# Substitutions in a minibinder against a TetR-type protein

The target was a bacterial protein containing a TetR-type helix-turn-helix domain. Its binding site combined helices and loops, with hydrophobic side chains lying among polar and charged ones.

Target sequence: MTGPERRQQILRIAADEFASSGLHGGSTDRIAREAGITQAYIFRIFGTKKALFSELVVASFDRVADGMREAAGTATGQQALASMGECYYAMLEDRTSLLLQLQGIAACGDEEVRDAVREAFGRMWNTVVEVTGLDAVTVKAFLAFGMLLNSGAALQIHDVDQPWANGVGTRIHAGLFDHITSETNR

Starting minibinder: SKERDDMFIDFIALALMTQGLTKETLKEAIEILEKRGSKTKEYQEFLQWLKEKLEELEKKEKQ

Here is the predicted structure of the unmutated complex.
């Protein structure tokens, strides 16, 4: 096994640990045991627990940005926005990545984590602007909706049968044509 | 799939709500949806709604 292959093994194991337990609840001892290595080896490669956590969070945001850019291809405008949003929604099926994003935002009380997450979030914002060419109001709305989708997936709102959860799950396009859809199709 | 189509048109609707329902934004949305060509029911109903809104705006301009 090569050094890069071992590094990736540690990252996969650590991603699951931090996704479920967060920066402070995550255990480098458990990660080391599961990977068949020592904690000292983890600290030698990554420096600190915080550095390992930050790398995973940054990678999760960068994966979203890269995935959305790929999904848009050569499209711009509304087409790119819709393709990117559809892609992001599909990516929420990866619960480890989904929860790492939230864990990273929650850990921004730590200045070093905040600095790393700021840079990754900025790259994601810039990707949406560059690919779509749309104005800041539209990009802001896109990211705001994406954050609600992220939160809804984390809460597994599809399992909650209550008015508030049904409301969160309401389709945006239904607000534009609901009277047509509801009346003509039922 | 229906879910993929529903999400796709949600983001088109989002763009329209922020940009406004103008002849230009409606024409762009209609072209996108016709090019994608999905046959799902809500997708087609949304496309039809966009066309009706465009016709309304074009009618007002003549007056």
């Amino acid at each position: 096994m090569t050094g890069p292959e071992r590094r990736q093994q540690i990252l996969r194991i650590a991603a699951d640990e931090f996704a479920s337990s967060g920066l402070h609840g995550g255990s480098t001892d458990r990660i080391a045991r599961e990977a068949g290595i020592t904690q000292a080896y983890i600290f030698r490669i990554f420096g600190t627990k915080k550095a390992l956590f930050s790398e995973l969070v940054v990678a999760s945001f960068d994966r979203v940005a890269d995935g959305m850019r790929e999904a848009a291809g050569t499209a711009t405008g509304q087409q790119a926005l819709a393709s990117m949003g559809e892609c992001y929604y599909a990516m929420l099926e990866d619960r480890t990545s989904l929860l790492l994003q939230l864990q990273g935002i929650a850990a921004c009380g730590d200045e070093e984590v905040r600095d790393a997450v700021r840079e990754a979030f900025g790259r994601m914002w810039n990707t949406v602007v560059e690919v779509t060419g749309l104005d800041a109001v539209t990009v802001k709305a896109f990211l705001a909706f994406g954050m609600l989708l992220n939160s809804g997936a984390a809460l597994q709102i599809h399992d909650v049968d209550q008015p508030w959860a049904n409301g969160v799950g309401t389709r945006i396009h239904a607000g534009l044509f609901d009277h047509i859809t509801s009346e003509t199709n039922r | 799939s229906k879910e993929r189509d529903d999400m796709f048109i949600d983001f088109i609707a989002l763009a329209l709500m922020t940009q406004g329902l103008t002849k230009e934004t409606l024409k762009e949305a209609i072209e996108i949806l016709e090019k994608r060509g999905s046959k799902t029911k809500e997708y087609q109903e949304f496309l039809q709604w966009l066309k009706e809104k465009l016709e309304e705006l074009e009618k007002k301009e003549k007056q």

The binder had 63 residues in three helices. Helix 1 ran across the site, helix 2 lay near target Gln78 and Gln79, and helix 3 faced target Leu176 and Phe177. Every verdict on binding was a prediction drawn from a computed structure, and nothing was measured. Each variant was compared with the parent sequence, meaning the best design up to that point.

1. The helix 1 substitutions D10E, I12V and A15I together underperformed in silico. Glu10 kept the hydrogen bonds to target Ile172 and His173 but lost the salt bridge to Arg171. The smaller Val12 only grazed target Gln78 and Ala82, while Ile15 added contact with Leu81. Binder Thr18 also lost its hydrogen bond to target Thr138. The losses may have outweighed the new packing, though no single substitution could be blamed.

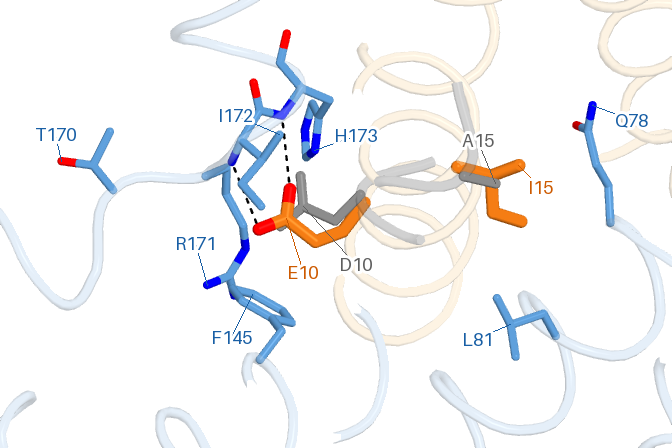
D10E and A15I near target Gln78, Leu81, Arg171 and His173, with old side chains gray, new ones orange and target residues blue. Dashes in these pictures mark polar contacts in a single prediction; the text goes by what most predictions agree on, which may be fewer bonds.

2. M7I, in helix 1, was predicted to bind better and became the parent sequence. Met7 had rested against target Tyr89, Phe145 and Leu149. Ile7 touched only Tyr89 in this model, while binder Asp10 gained contact with Phe145. A less flexible hydrophobic side chain may have suited this spot, but the contacts did not clearly explain the gain.

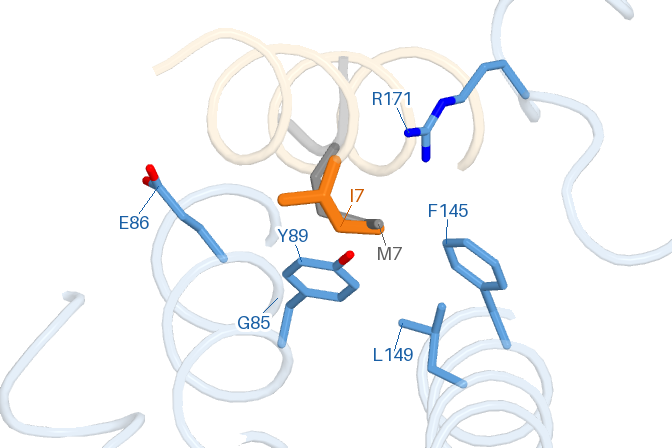
M7I with target Tyr89, Phe145 and Leu149.

3. D6L, in helix 1, performed about like the parent sequence and was not kept. Leucine still lay against target Arg171 but could not form aspartate's salt bridge. Binder Glu3 paired with that arginine instead, possibly making up for the loss.

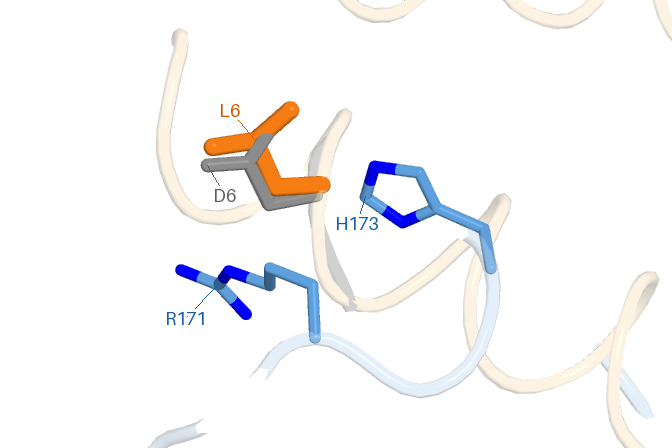
D6L beside target Arg171 and His173.

4. Combining I7M, I9S and D10E in helix 1 left predicted binding essentially unchanged, so the parent sequence stayed. Met7 reached target Leu149 as well as Tyr89, whereas Ser9 gave up most of isoleucine's contact with His173. Glu10 kept its packing but lost the salt bridge to target Arg171 and the hydrogen bond to Ile172. The contacts did not explain why these losses were tolerated.

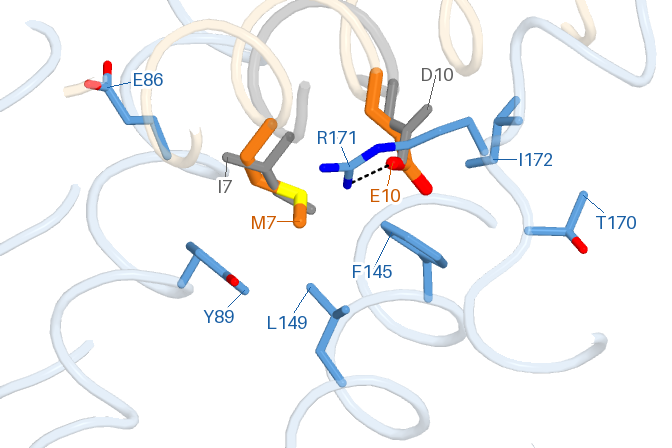
D10E and I7M among target Tyr89, Leu149, Arg171 and Ile172.

5. With T18I, near the end of helix 1, the binder was predicted to bind far worse. Thr18 had touched target Val137 and Thr138 and formed a hydrogen bond with the latter. Isoleucine kept both contacts and added Ala141, but it had no hydroxyl for that bond. Extra hydrophobic contact apparently could not replace a well-placed polar group.

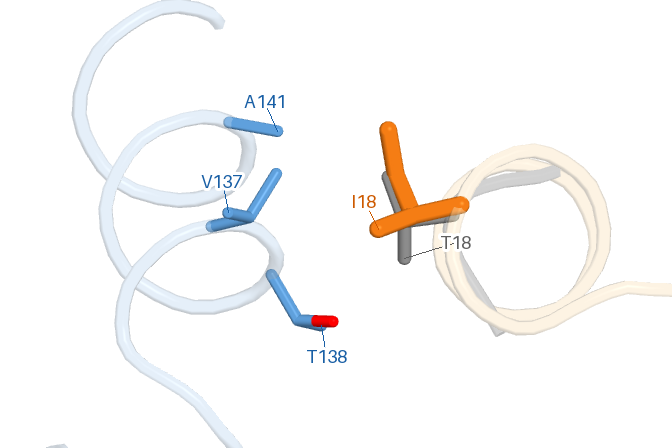
T18I with target Val137, Thr138 and Ala141.

6. D10M, in helix 1, underperformed by a wide margin in silico. Asp10 had formed a salt bridge with target Arg171 and a hydrogen bond with the Ile172 backbone. Methionine's uncharged side chain was probably a poor match for these partners. The variant could not be placed reliably on the target, so its contacts were unknown.

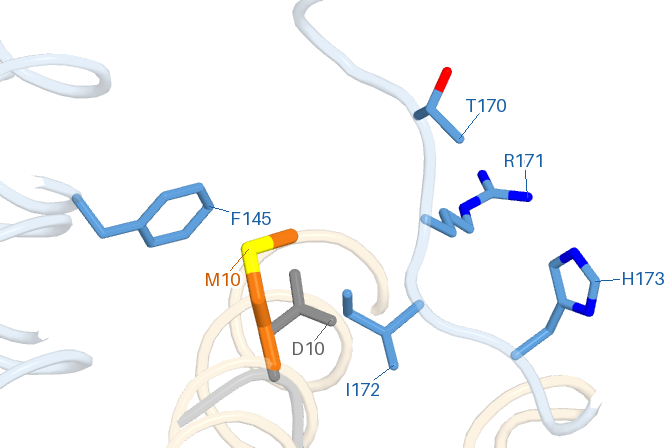
D10M near target Arg171, Ile172 and His173.

7. Predicted binding for F8L, in helix 1, was far worse. The Phe8 ring had lain against target Ala82 and Glu86, a helical turn apart, and the leucine variant gave no dependable bound arrangement. A broad, flat ring may have covered that surface in a way a smaller, branched side chain could not.

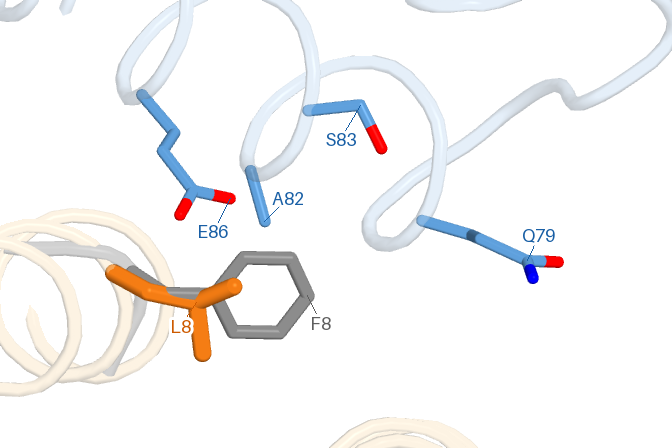
F8L beside target Ala82, Ser83 and Glu86.

8. I7M, I32F and F46Q, one in each helix, together underperformed severely in silico. In the parent sequence, Ile7 met target Tyr89, Ile32 met Gln78 and Gln79, and Phe46 met His173 and Leu176. The variant's placement was uncertain. Since methionine had fitted at position 7 before, added bulk at 32 or polarity at 46 seemed likelier causes, but neither was isolated.

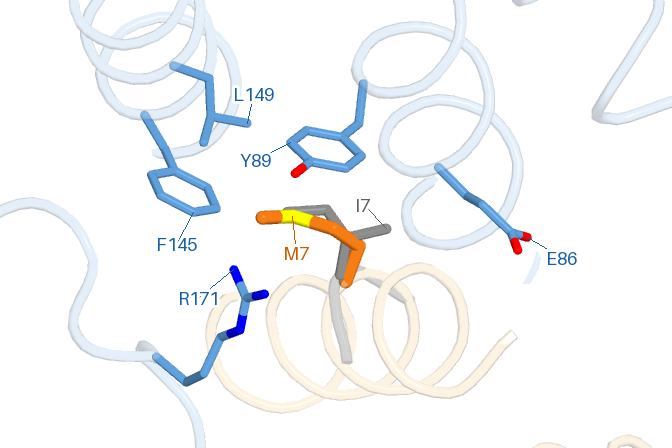
I7M with target Tyr89, Phe145 and Leu149.

9. The helix 1 substitution F8I was predicted to bind much worse. No trustworthy complex emerged to show what replaced the ring's contacts with target Ala82 and Glu86. Taken with the leucine result, this suggested that hydrophobicity alone was not enough at binder position 8.

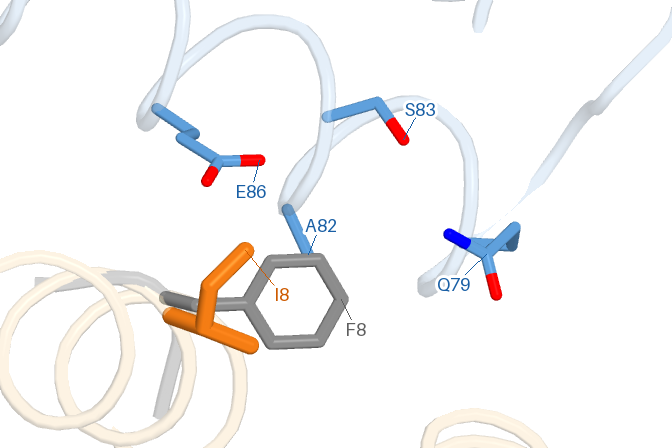
F8I near target Gln79, Ala82 and Glu86.

10. A variant carrying E3I and I12V in helix 1 and E28P in helix 2 greatly underperformed in silico, and its interface could not be modelled reliably. Glu3 had only brushed target Tyr89, Ile12 had covered Gln78 and Ala82, and Glu28 had hydrogen-bonded to Gln78. Proline lacks the backbone amide hydrogen that helices rely on and may have distorted helix 2, although the other substitutions could have contributed.

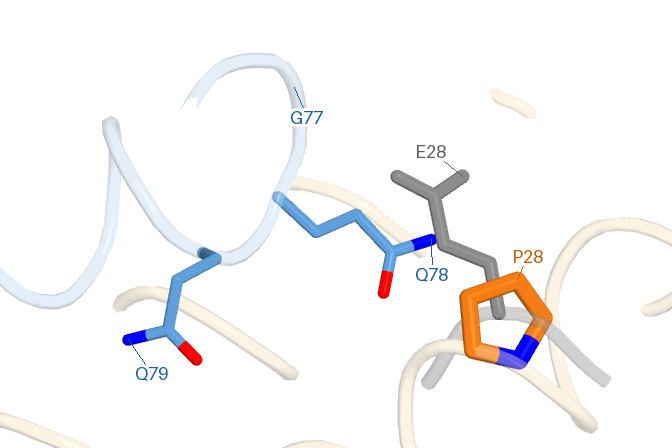
E28P beside target Gly77, Gln78 and Gln79.

11. For D10Q, in helix 1, the prediction was far worse binding, with no well-defined position on the target. Glutamine could still form hydrogen bonds, but it was longer than aspartate and lacked the charge that had paired with target Arg171. Both neutral replacements had fared worse than the variants containing Glu10, which pointed to a need for negative charge here.

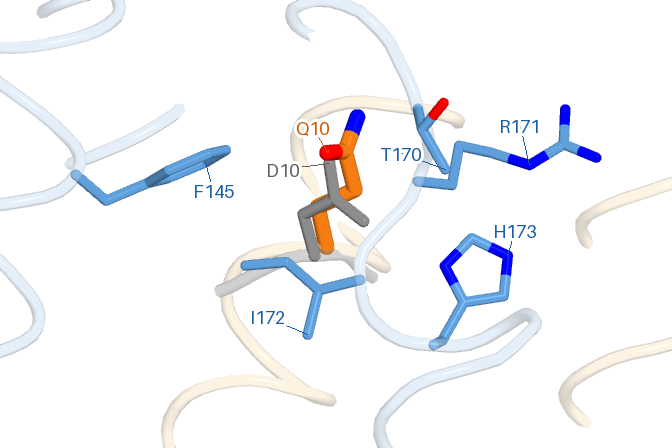
D10Q among target Phe145, Arg171, Ile172 and His173.

12. I32V, in helix 2, outperformed the parent sequence in silico and was carried forward alongside M7I. Valine, one carbon smaller, preserved the contacts with target Gln78 and Gln79. The backbone of binder Ala29 gained a hydrogen bond to Gln78, while binder Glu28 lost its bond to that side chain. The smaller residue may have let helix 2 settle more comfortably around the glutamine.

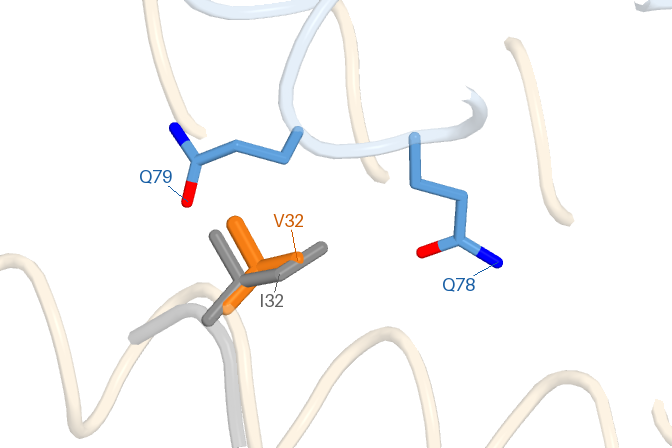
I32V with target Gln78 and Gln79.

13. Together, D6V, F8I and I12F in helix 1 were predicted to bind far worse, and they yielded no credible bound structure. Asp6 had touched target Arg171 and His173, while Phe8 and Ile12 had shared target Ala82. F8I had been very damaging alone and could account for the result. A new ring one turn away did not rescue it in this combination.

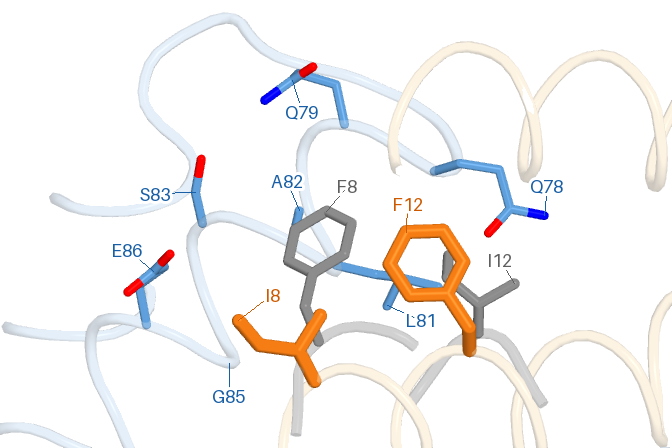
F8I and I12F near target Gln78, Ala82 and Glu86.

14. D6L and A13G in helix 1, with T40E in a loop, outperformed in silico, and all three entered the parent sequence. Leu6 kept contact with target Arg171 but left His173, and binder Glu3 again formed a salt bridge with Arg171. Gly13 lost most of alanine's packing against target Ile172, His173 and Leu176. Position 40 had no lasting target contact before or after. D6L alone had been neutral in an earlier background, and the contacts did not reveal the source of this gain.

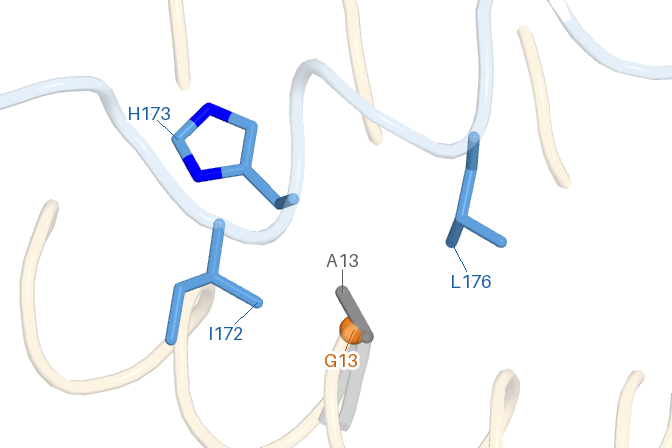
A13G beside target Ile172, His173 and Leu176.

15. F8T, in helix 1, made predicted binding far worse. Thr8 touched target Glu86 and hydrogen-bonded to it, but no longer covered Ala82. Binder Arg4 also lost its salt bridge with Glu86. New hydrogen bonds from binder Arg36 to target Gln79 and Ser83 evidently did not compensate, again suggesting that the ring's shape mattered.

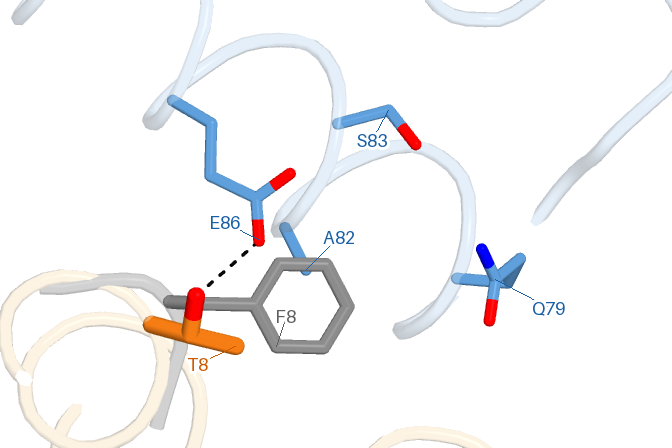
F8T with target Gln79, Ala82, Ser83 and Glu86.

16. The helix 1 variant I9R underperformed heavily in silico. Ile9 had leaned on target His173, whereas Arg9 hydrogen-bonded to the Ile172 backbone. Binder Asp10 lost its hydrogen bonds to His173, and binder Leu6 lost contact with Arg171. Serine had been tolerated here in variant 4, so arginine's length or positive charge near target Arg171 may have mattered more than the removal of isoleucine.

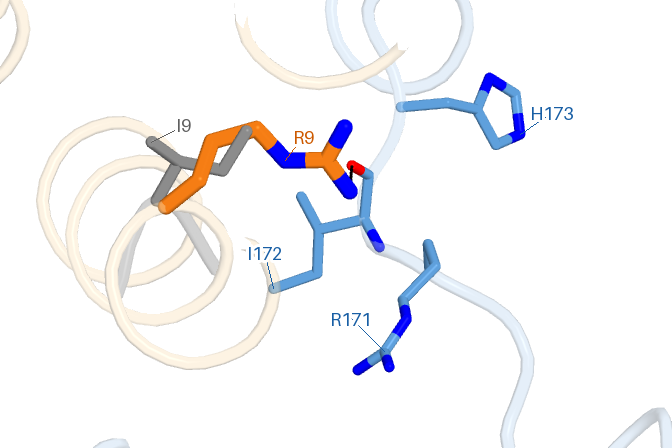
I9R near target Arg171, Ile172 and His173.

17. F46V, in helix 3, roughly matched the parent sequence in silico and was not adopted. Phe46 had spanned target His173, Leu176 and Phe177, while valine reached only Phe177. The lost packing seemed to cost little, so this ring appeared more dispensable than that of binder Phe8.

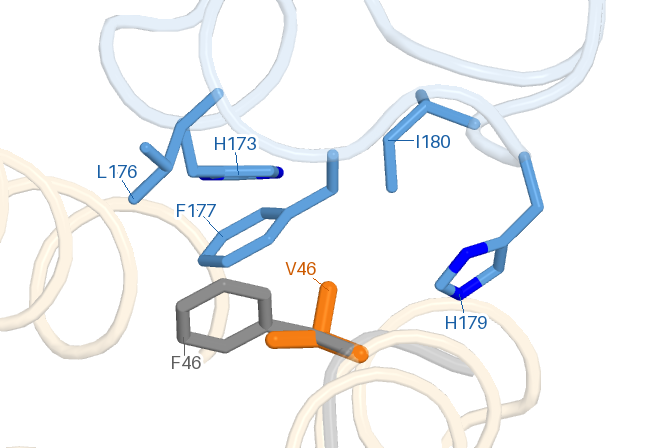
F46V beside target His173, Leu176 and Phe177.

The best design overall was variant 14, which carried D6L, M7I, A13G, I32V and T40E. It was predicted to bind far better than the starting minibinder, and its interface was modelled with confidence.

Final sequence: SKERDLIFIDFIGLALMTQGLTKETLKEAIEVLEKRGSKEKEYQEFLQWLKEKLEELEKKEKQ

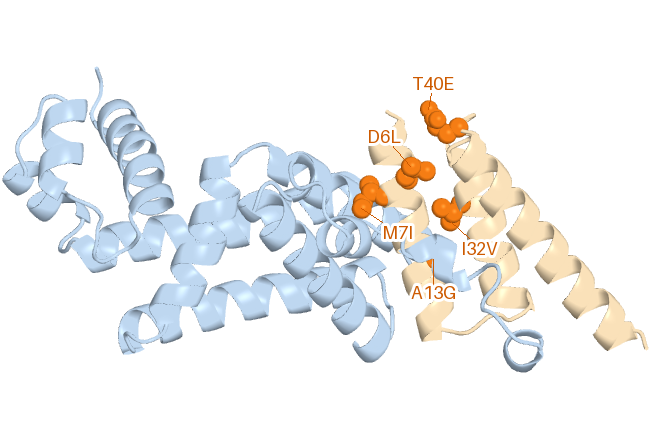
The final complex, with the target pale blue, the binder pale orange and side chains that differ from the start as orange spheres.

Against this target, the predictions favored an interface carried mainly by binder helix 1. The clearest preferences were an aromatic ring at position 8 over target Ala82 and Glu86, an acidic residue at 10 facing target Arg171 through His173, and threonine at 18 bonded to target Thr138. Aspartate was the safer choice at 10, since glutamate appeared only in combinations and lost the salt bridge. Binder Phe11, Leu14, Met17 and Trp49 supplied further hydrophobic contact, though none was varied.

The predictions also favored compact, branched hydrophobic residues at two binder positions: isoleucine at 7, near target Tyr89, and valine at 32, against target Gln78 and Gln79. Binder Leu6, Gly13 and Glu40 were supported only as a set, and position 46 tolerated valine. The substitutions to avoid were those that removed the ring at 8, neutralized 10, placed arginine at 9 or traded the hydroxyl at 18 for hydrophobic bulk. Proline at 28, phenylalanine at 32 and glutamine at 46 remained suspect, although each was tried only alongside other substitutions.